# Mutating a minibinder against a Clostridium nucleotidyltransferase

Target nucleotidyltransferase sequence: MKLEEKLGIKKELLIQIQKTFSKFKNVDRAVVFGSRARGDYKYNSDIDIAILGDDITSRDFNSICDGLNQLNTAFTFDTLNMKNISKTGLKDNIEREGIVIYDAGES

Starting binder sequence: SRRELIERIREKLFKLAQKAIEAGDKEMVQILKKIHREARYVRDDEELREVLEKLRENGIYDAVMNDD

Predicted complex (target, then binder):
């Protein structure tokens, strides 16, 4: 199954999401989690994304969120920095169920 | 319940955003998506009233609250 089909989004949107992350050198990886990773999403479900990278600044994080929110799609994004997640249950779920959608080492 | 109402509001906002995308109305898409995000975090009746007021201010209250 293609990645975009598993997530329930168009390939063009997935490419635009990946392009948004590629503008930020300190983003090592991004994973989709939540309902779209589990496969139990509703038609209108948000796209929940955790980003990973040791040196992601608050300014970069805010710029990433703005870039995703400006994409030409009806979907909305809920973006988290993995480093700042304090709830172990959430962090464990992301690690267990997260689907990698961006990896800076793959070019 | 408040939770059920918010879910219905968010569903309507998503559908309106899809229509706005089809119409090429980029400004309306961003308005709809912003309210859709804000509605996700409503925790009490005051925050719900703020969302409803934003719907009125943007002229979309009837489109969101009526099932036509």
């Amino acid at each position: 199954m293609k990645l975009e089909e598993k997530l329930g989004i168009k390939k063009e949107l997935l490419i635009q999401i990946q392009k948004t992350f590629s503008k930020f050198k300190n983003v090592d990886r991004a994973v989709v989690f939540g309902s779209r990773a589990r496969g139990d999403y509703k038609y209108n479900s948000d796209i929940d994304i955790a980003i990973l990278g040791d040196d992601i600044t608050s300014r970069d994080f805010n710029s990433i969120c703005d870039g995703l929110n400006q994409l030409n799609t009806a979907f909305t994004f809920d973006t988290l920095n993995m480093k700042n997640i304090s709830k172990t249950g959430l962090k464990d779920n992301i690690e267990r169920e997260g689907i990698v959608i961006y990896d800076a080492g793959e070019s | 319940s408040r939770r059920e109402l918010i879910e219905r509001i968010r569903e309507k906002l998503f559908k309106l955003a899809q229509k706005a995308i089809e119409a090429g109305d980029k400004e309306m898409v961003q308005i709809l998506k912003k309210i859709h995000r804000e509605a996700r975090y409503v925790r009490d009746d005051e925050e719900l009233r703020e969302v409803l007021e934003k719907l009125r201010e943007n002229g979309i209250y009837d489109a969101v609250m009526n099932d036509d």

All structures and outcomes described here were predicted by computation, and none was measured experimentally.

## 1. F14->L, R40->K, Y41->R

Predicted binding was greatly reduced by the binder mutations F14->L, R40->K and Y41->R. In the parent sequence, F14 rested against target Y43, N44, A74 and F75, R40 formed salt bridges with target D46, D48 and D78, and Y41 hydrogen-bonded to that same D78. The mutant could not be placed reliably. Losing the aromatic rings or arginine's branched, charged tip may have been responsible.

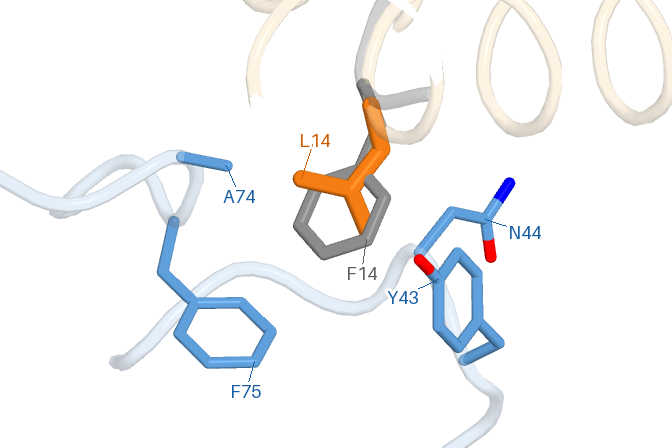
F14->L is shown near target Y43, N44, A74 and F75, with the old side chain gray, the new one orange and target residues blue. The close-ups each come from a single predicted structure, whose polar contacts are dashed; only those that persist from model to model count as bonds in the text.

## 2. K26->R

K26->R left predicted binding essentially unchanged and was not kept. This helix 2 lysine had no stable partner, and arginine only grazed target Q70, suggesting a peripheral position.

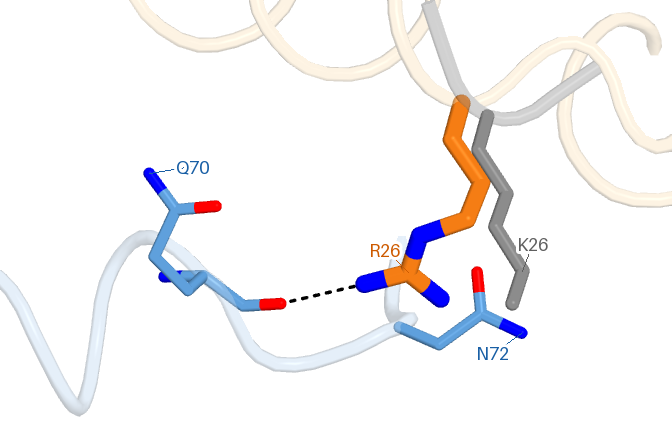
K26->R is shown with target Q70 and N72.

## 3. R10->E, E11->N, I21->E

Together, R10->E, E11->N and I21->E were predicted to be harmless, and the parent sequence stayed. On helix 1, position 10 lost its salt bridge to target D46, while N11 gained a hydrogen bond to target N44 and E21 gained one to the backbone of target A74. Helix 2 contacts also shifted, and the gains and losses may have cancelled.

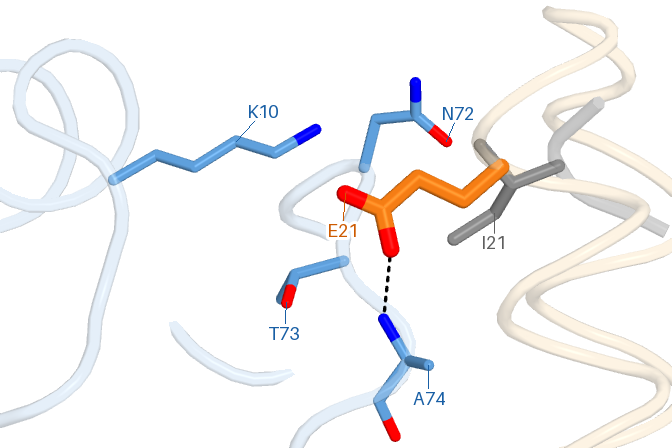
I21->E is shown with target N72, T73 and A74.

## 4. R10->M

R10->M produced a large predicted gain and entered the parent sequence. Methionine gave up the salt bridge to target D46 and made no lasting contact of its own. Meanwhile, binder H36 switched its hydrogen bond from target T76 to D46, so the aspartate still had partners. These contacts do not explain so large a gain.

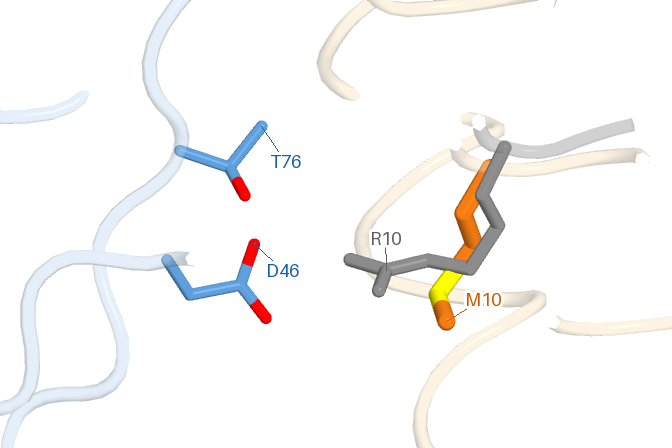
R10->M is shown with target D46 and T76.

## 5. E11->I, I21->Q, K33->F

With E11->I, I21->Q and K33->F, computed binding went down sharply, leaving no trustworthy model of the complex. Previously, E11 had hydrogen-bonded to target Y43, I21 had leaned on target T73 and A74, and K33 had bonded to the backbone of target N69, L71 and T73. Phenylalanine's ring cannot donate such bonds, a plausible cause that this triple mutant did not isolate.

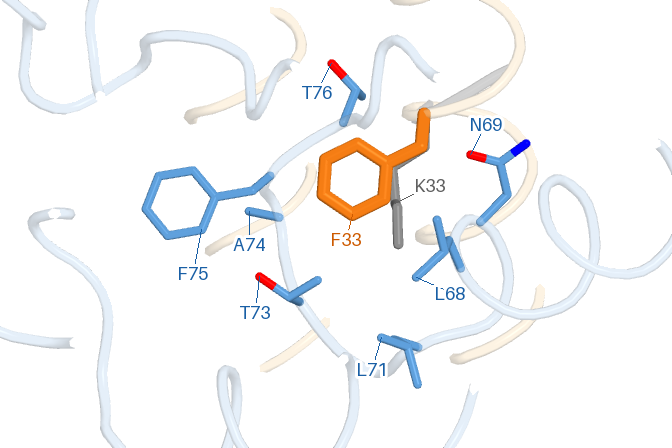
K33->F is overlaid on the earlier pose, near target N69, L71 and T73.

## 6. F14->Y, R37->P, R40->M

The mutant carrying F14->Y, R37->P and R40->M ranked far lower, and its placement was uncertain. Proline could not replace R37's hydrogen bond to target N69 and may have distorted helix 2. Methionine lacked the charge to pair with target D46 and D78, while tyrosine added a hydroxyl to a well-packed ring. Any of these could have contributed.

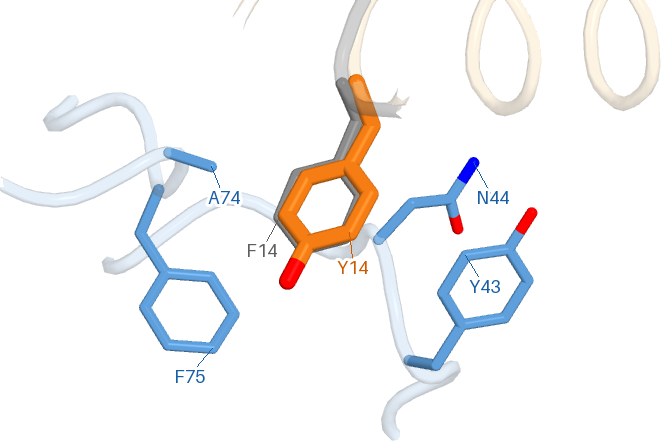
F14->Y is shown with target Y43, N44, A74 and F75.

## 7. H36->R

Predicted binding was about unchanged by H36->R, which was not adopted here. Arginine turned histidine's hydrogen bond with target D46 into a salt bridge and added hydrogen bonds to target T76 and the N44 backbone. The cost of ordering and desolvating a long, charged side chain may have offset these additions.

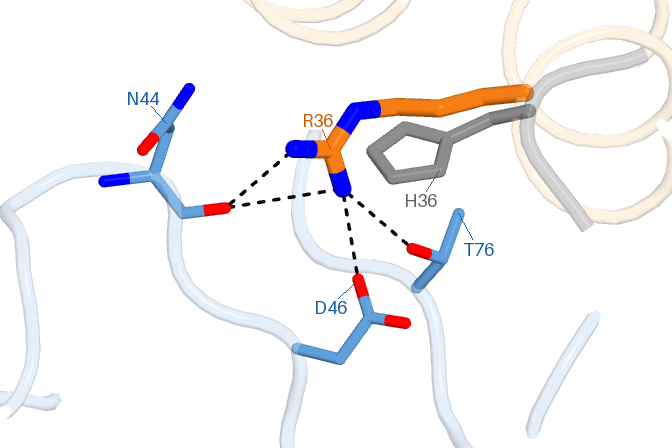
H36->R is shown with target N44, D46 and T76.

## 8. E4->A, Q18->V, L32->Y

E4->A, Q18->V and L32->Y improved predicted binding, and all three were carried forward. Positions 4 and 32 had no persistent target contact before or after, and position 18 still only brushed target A74. Binder H36 regained its hydrogen bond to target T76. An indirect effect on the helices is possible, but the contacts single out no mutation.

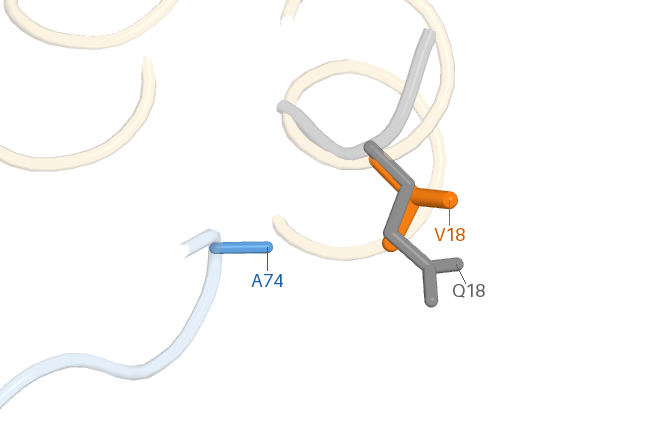
Q18->V is shown with target A74.

## 9. K33->R

K33->R was predicted to be harmful in this parent sequence. Arginine kept lysine's backbone hydrogen bonds and added others to target L68 and F75. However, binder H36 lost its bonds to target D46 and T76, and Q30 traded packing on target Q70 for a bond to the L71 backbone. The larger side chain may have fitted at its neighbors' expense.

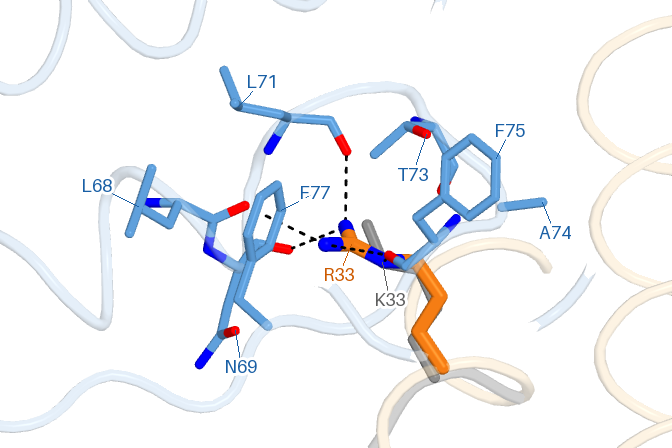
K33->R is shown with target L68, N69, L71, T73 and F75.

## 10. M10->R, K33->R, H36->R

Computed binding went up when M10->R, K33->R and H36->R were combined, making this mutant the parent sequence. R33 again gripped the target backbone at L68, N69, L71, T73 and F75. R10 and R36 each formed a salt bridge with target D46 and a hydrogen bond with target T76, and R36 also reached the target N44 backbone.

Neither R33 nor R36 had helped alone, and methionine had earlier outranked arginine at position 10, so context appeared to matter. Perhaps R36 could span a gap that histidine could not once R33 was present.

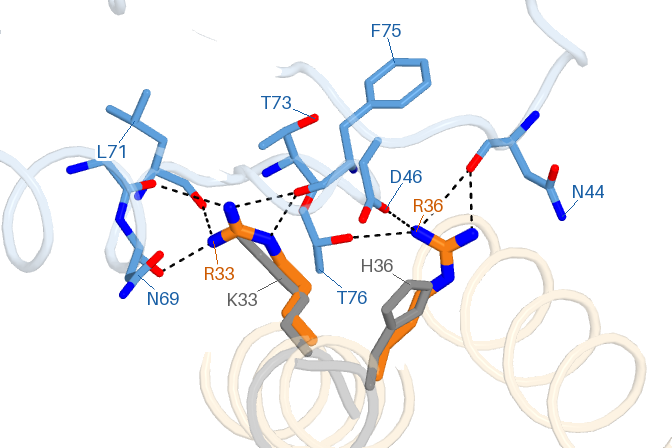
K33->R and H36->R are shown with target N44, D46, N69, L71 and T76.

## 11. I21->T, Q30->N, R40->K

A predicted loss followed I21->T, Q30->N and R40->K. T21 no longer packed against target T73 and A74, N30 lost the bond to the target L71 backbone, and K40 paired with target D46 and D78 but missed D48. Each replacement was smaller, so insufficient reach was a plausible shared problem.

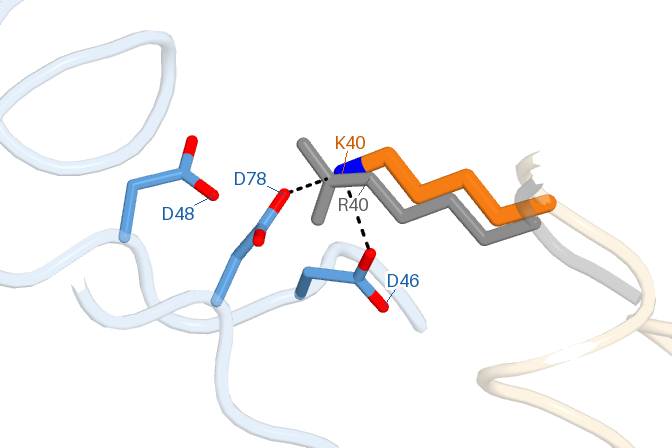
R40->K is shown with target D46, D48 and D78.

## 12. R10->Y, A17->F, R33->S

R10->Y, A17->F and R33->S were predicted to be very harmful, and no dependable binding arrangement emerged. Tyrosine could not preserve the salt bridge to target D46, and serine was probably too short to cover R33's backbone partners. A17 had sat directly against target A74, where a phenyl ring may not fit.

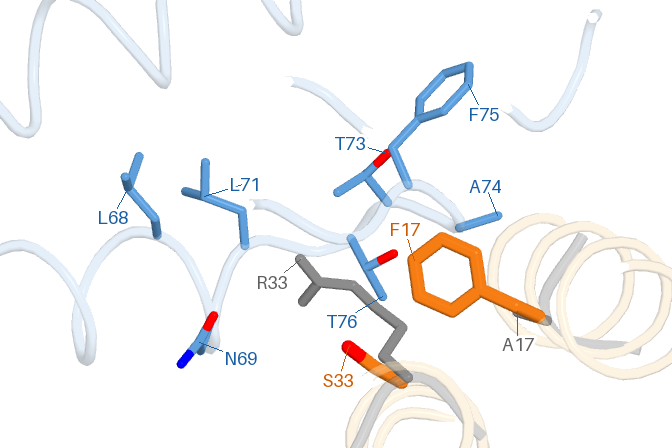
R33->S and A17->F are overlaid on the earlier pose, near target N69, L71, T73 and A74.

## 13. E11->L, Q30->N, R37->V

The combination of E11->L, Q30->N and R37->V ranked lower. L11 lay against target Y43 and N44 but lacked glutamate's hydrogen bond. N30 lost its hold on target Q70 and L71, and V37 kept target T76 but not N69. Binder R10 also lost its bond to target T76. The added nonpolar contact apparently did not compensate.

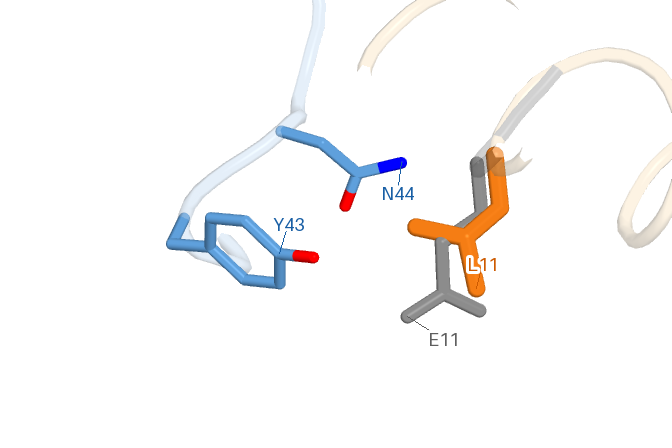
E11->L is shown with target Y43 and N44.

## 14. K15->M, R33->S, R37->N

Computed binding fell steeply with K15->M, R33->S and R37->N. Position 15 remained at the fringe, near target Y43, while N37 lost contact with target N69. S33 made none of arginine's hydrogen bonds to the target backbone. That was the most extensive contact change and a likely contributor, though it was not tested alone.

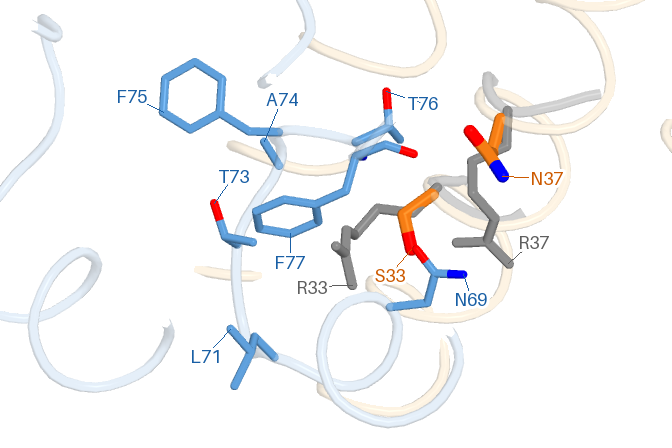
R33->S and R37->N are shown with target N69, L71, T73, F75 and T76.

## 15. K15->E, K34->A, R36->H

K15->E, K34->A and R36->H reduced predicted binding. H36 retained a hydrogen bond to target T76 but lost arginine's links to target D46 and N44. Positions 15 and 34 had little or no target contact, although all three mutations made the binder less positive, which may suit this acidic patch poorly.

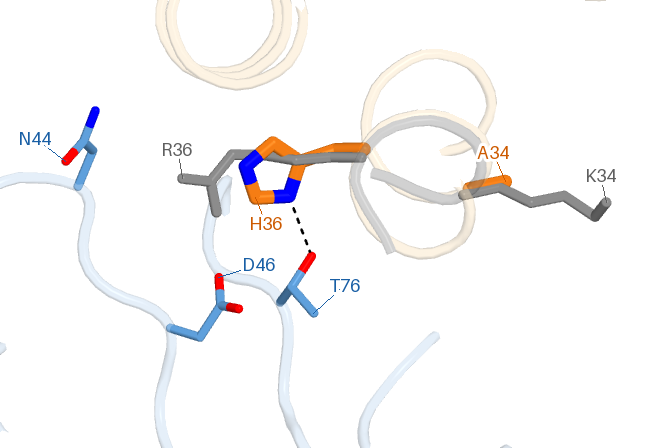
R36->H and K34->A are shown with target N44, D46 and T76.

## 16. F14->Y, V18->L, R36->D

F14->Y, V18->L and R36->D brought a large predicted loss. Y14 kept the ring's packing and added a hydrogen bond to the target Y43 backbone, while L18 settled against target A74. D36, however, put a negative charge beside target D46 in place of a salt bridge. Repulsion was a likely cause, although Y14 also appeared in mutant 6 and could not be cleared.

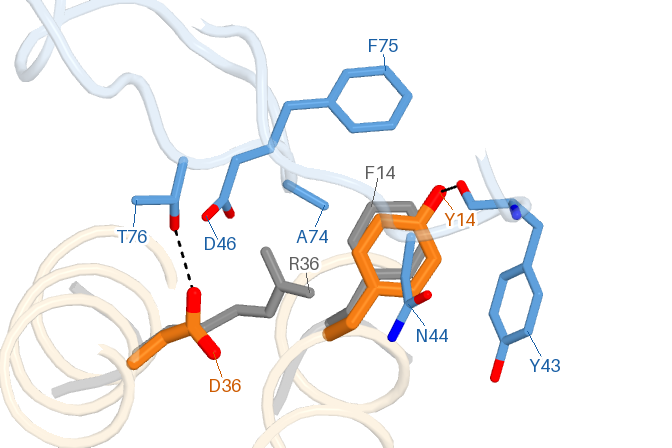
F14->Y and R36->D are shown with target Y43, N44, D46 and T76.

## 17. V18->F

V18->F was predicted to be harmless but offered no clear gain, so valine stayed. Both side chains merely skimmed target A74, suggesting that this edge position had room for bulk without benefiting from it.

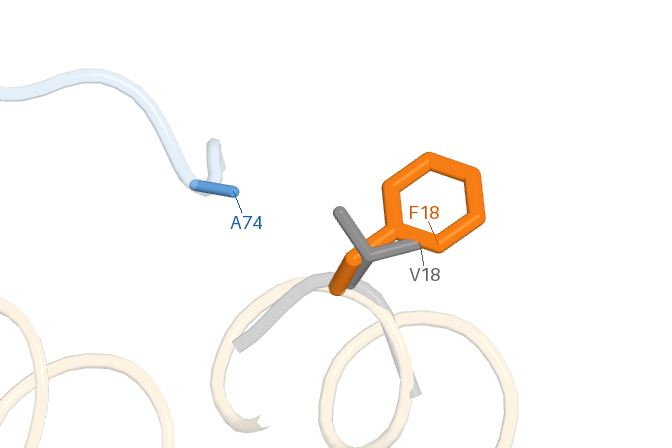
V18->F is shown with target A74.

## The final design and what the predictions favored

Mutant 10 was the best design, with predicted binding far above the start. It carried E4->A, Q18->V, L32->Y, K33->R and H36->R, with position 10 restored to arginine.

Final binder sequence: SRRALIERIREKLFKLAVKAIEAGDKEMVQIYRKIRREARYVRDDEELREVLEKLRENGIYDAVMNDD

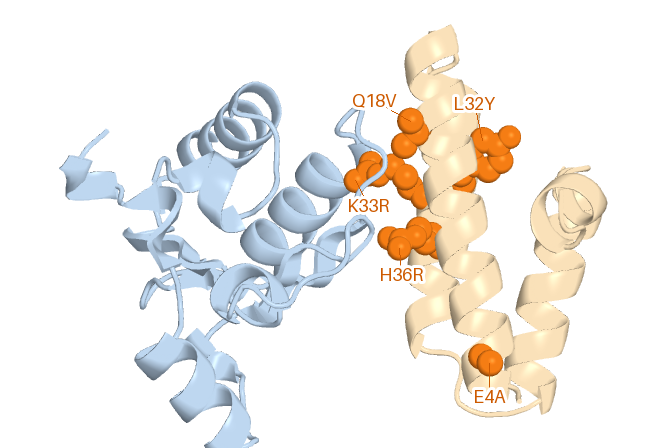
The final complex is shown with the target pale blue, the binder pale orange and side chains that differ from the start as orange spheres.

The predictions favored long, positive binder side chains facing the target's aspartates: R40 against D46, D48 and D78, and R36 and R10 against D46, although methionine at position 10 did well in an earlier setting. Position 33 suited a long hydrogen-bond donor for the target backbone between L68 and F75, with arginine favored only when it arrived alongside R10 and R36.

On helix 1, the preferred design packed aromatic F14, small A17 and hydrophobic I21 against the target loop around A74. Polar side chains completed the modelled interface: E11 at target Y43, Q30 at target Q70 and L71, R37 at target N69 and T76, and Y41 at target D78.

The predictions argued against negative charge at binder position 36, serine or phenylalanine at 33, bulk at 17, proline in helix 2, shorter side chains at 30 and 37, and replacing F14 or R40. Each of these warnings came from combined mutations, so the individual costs remained uncertain.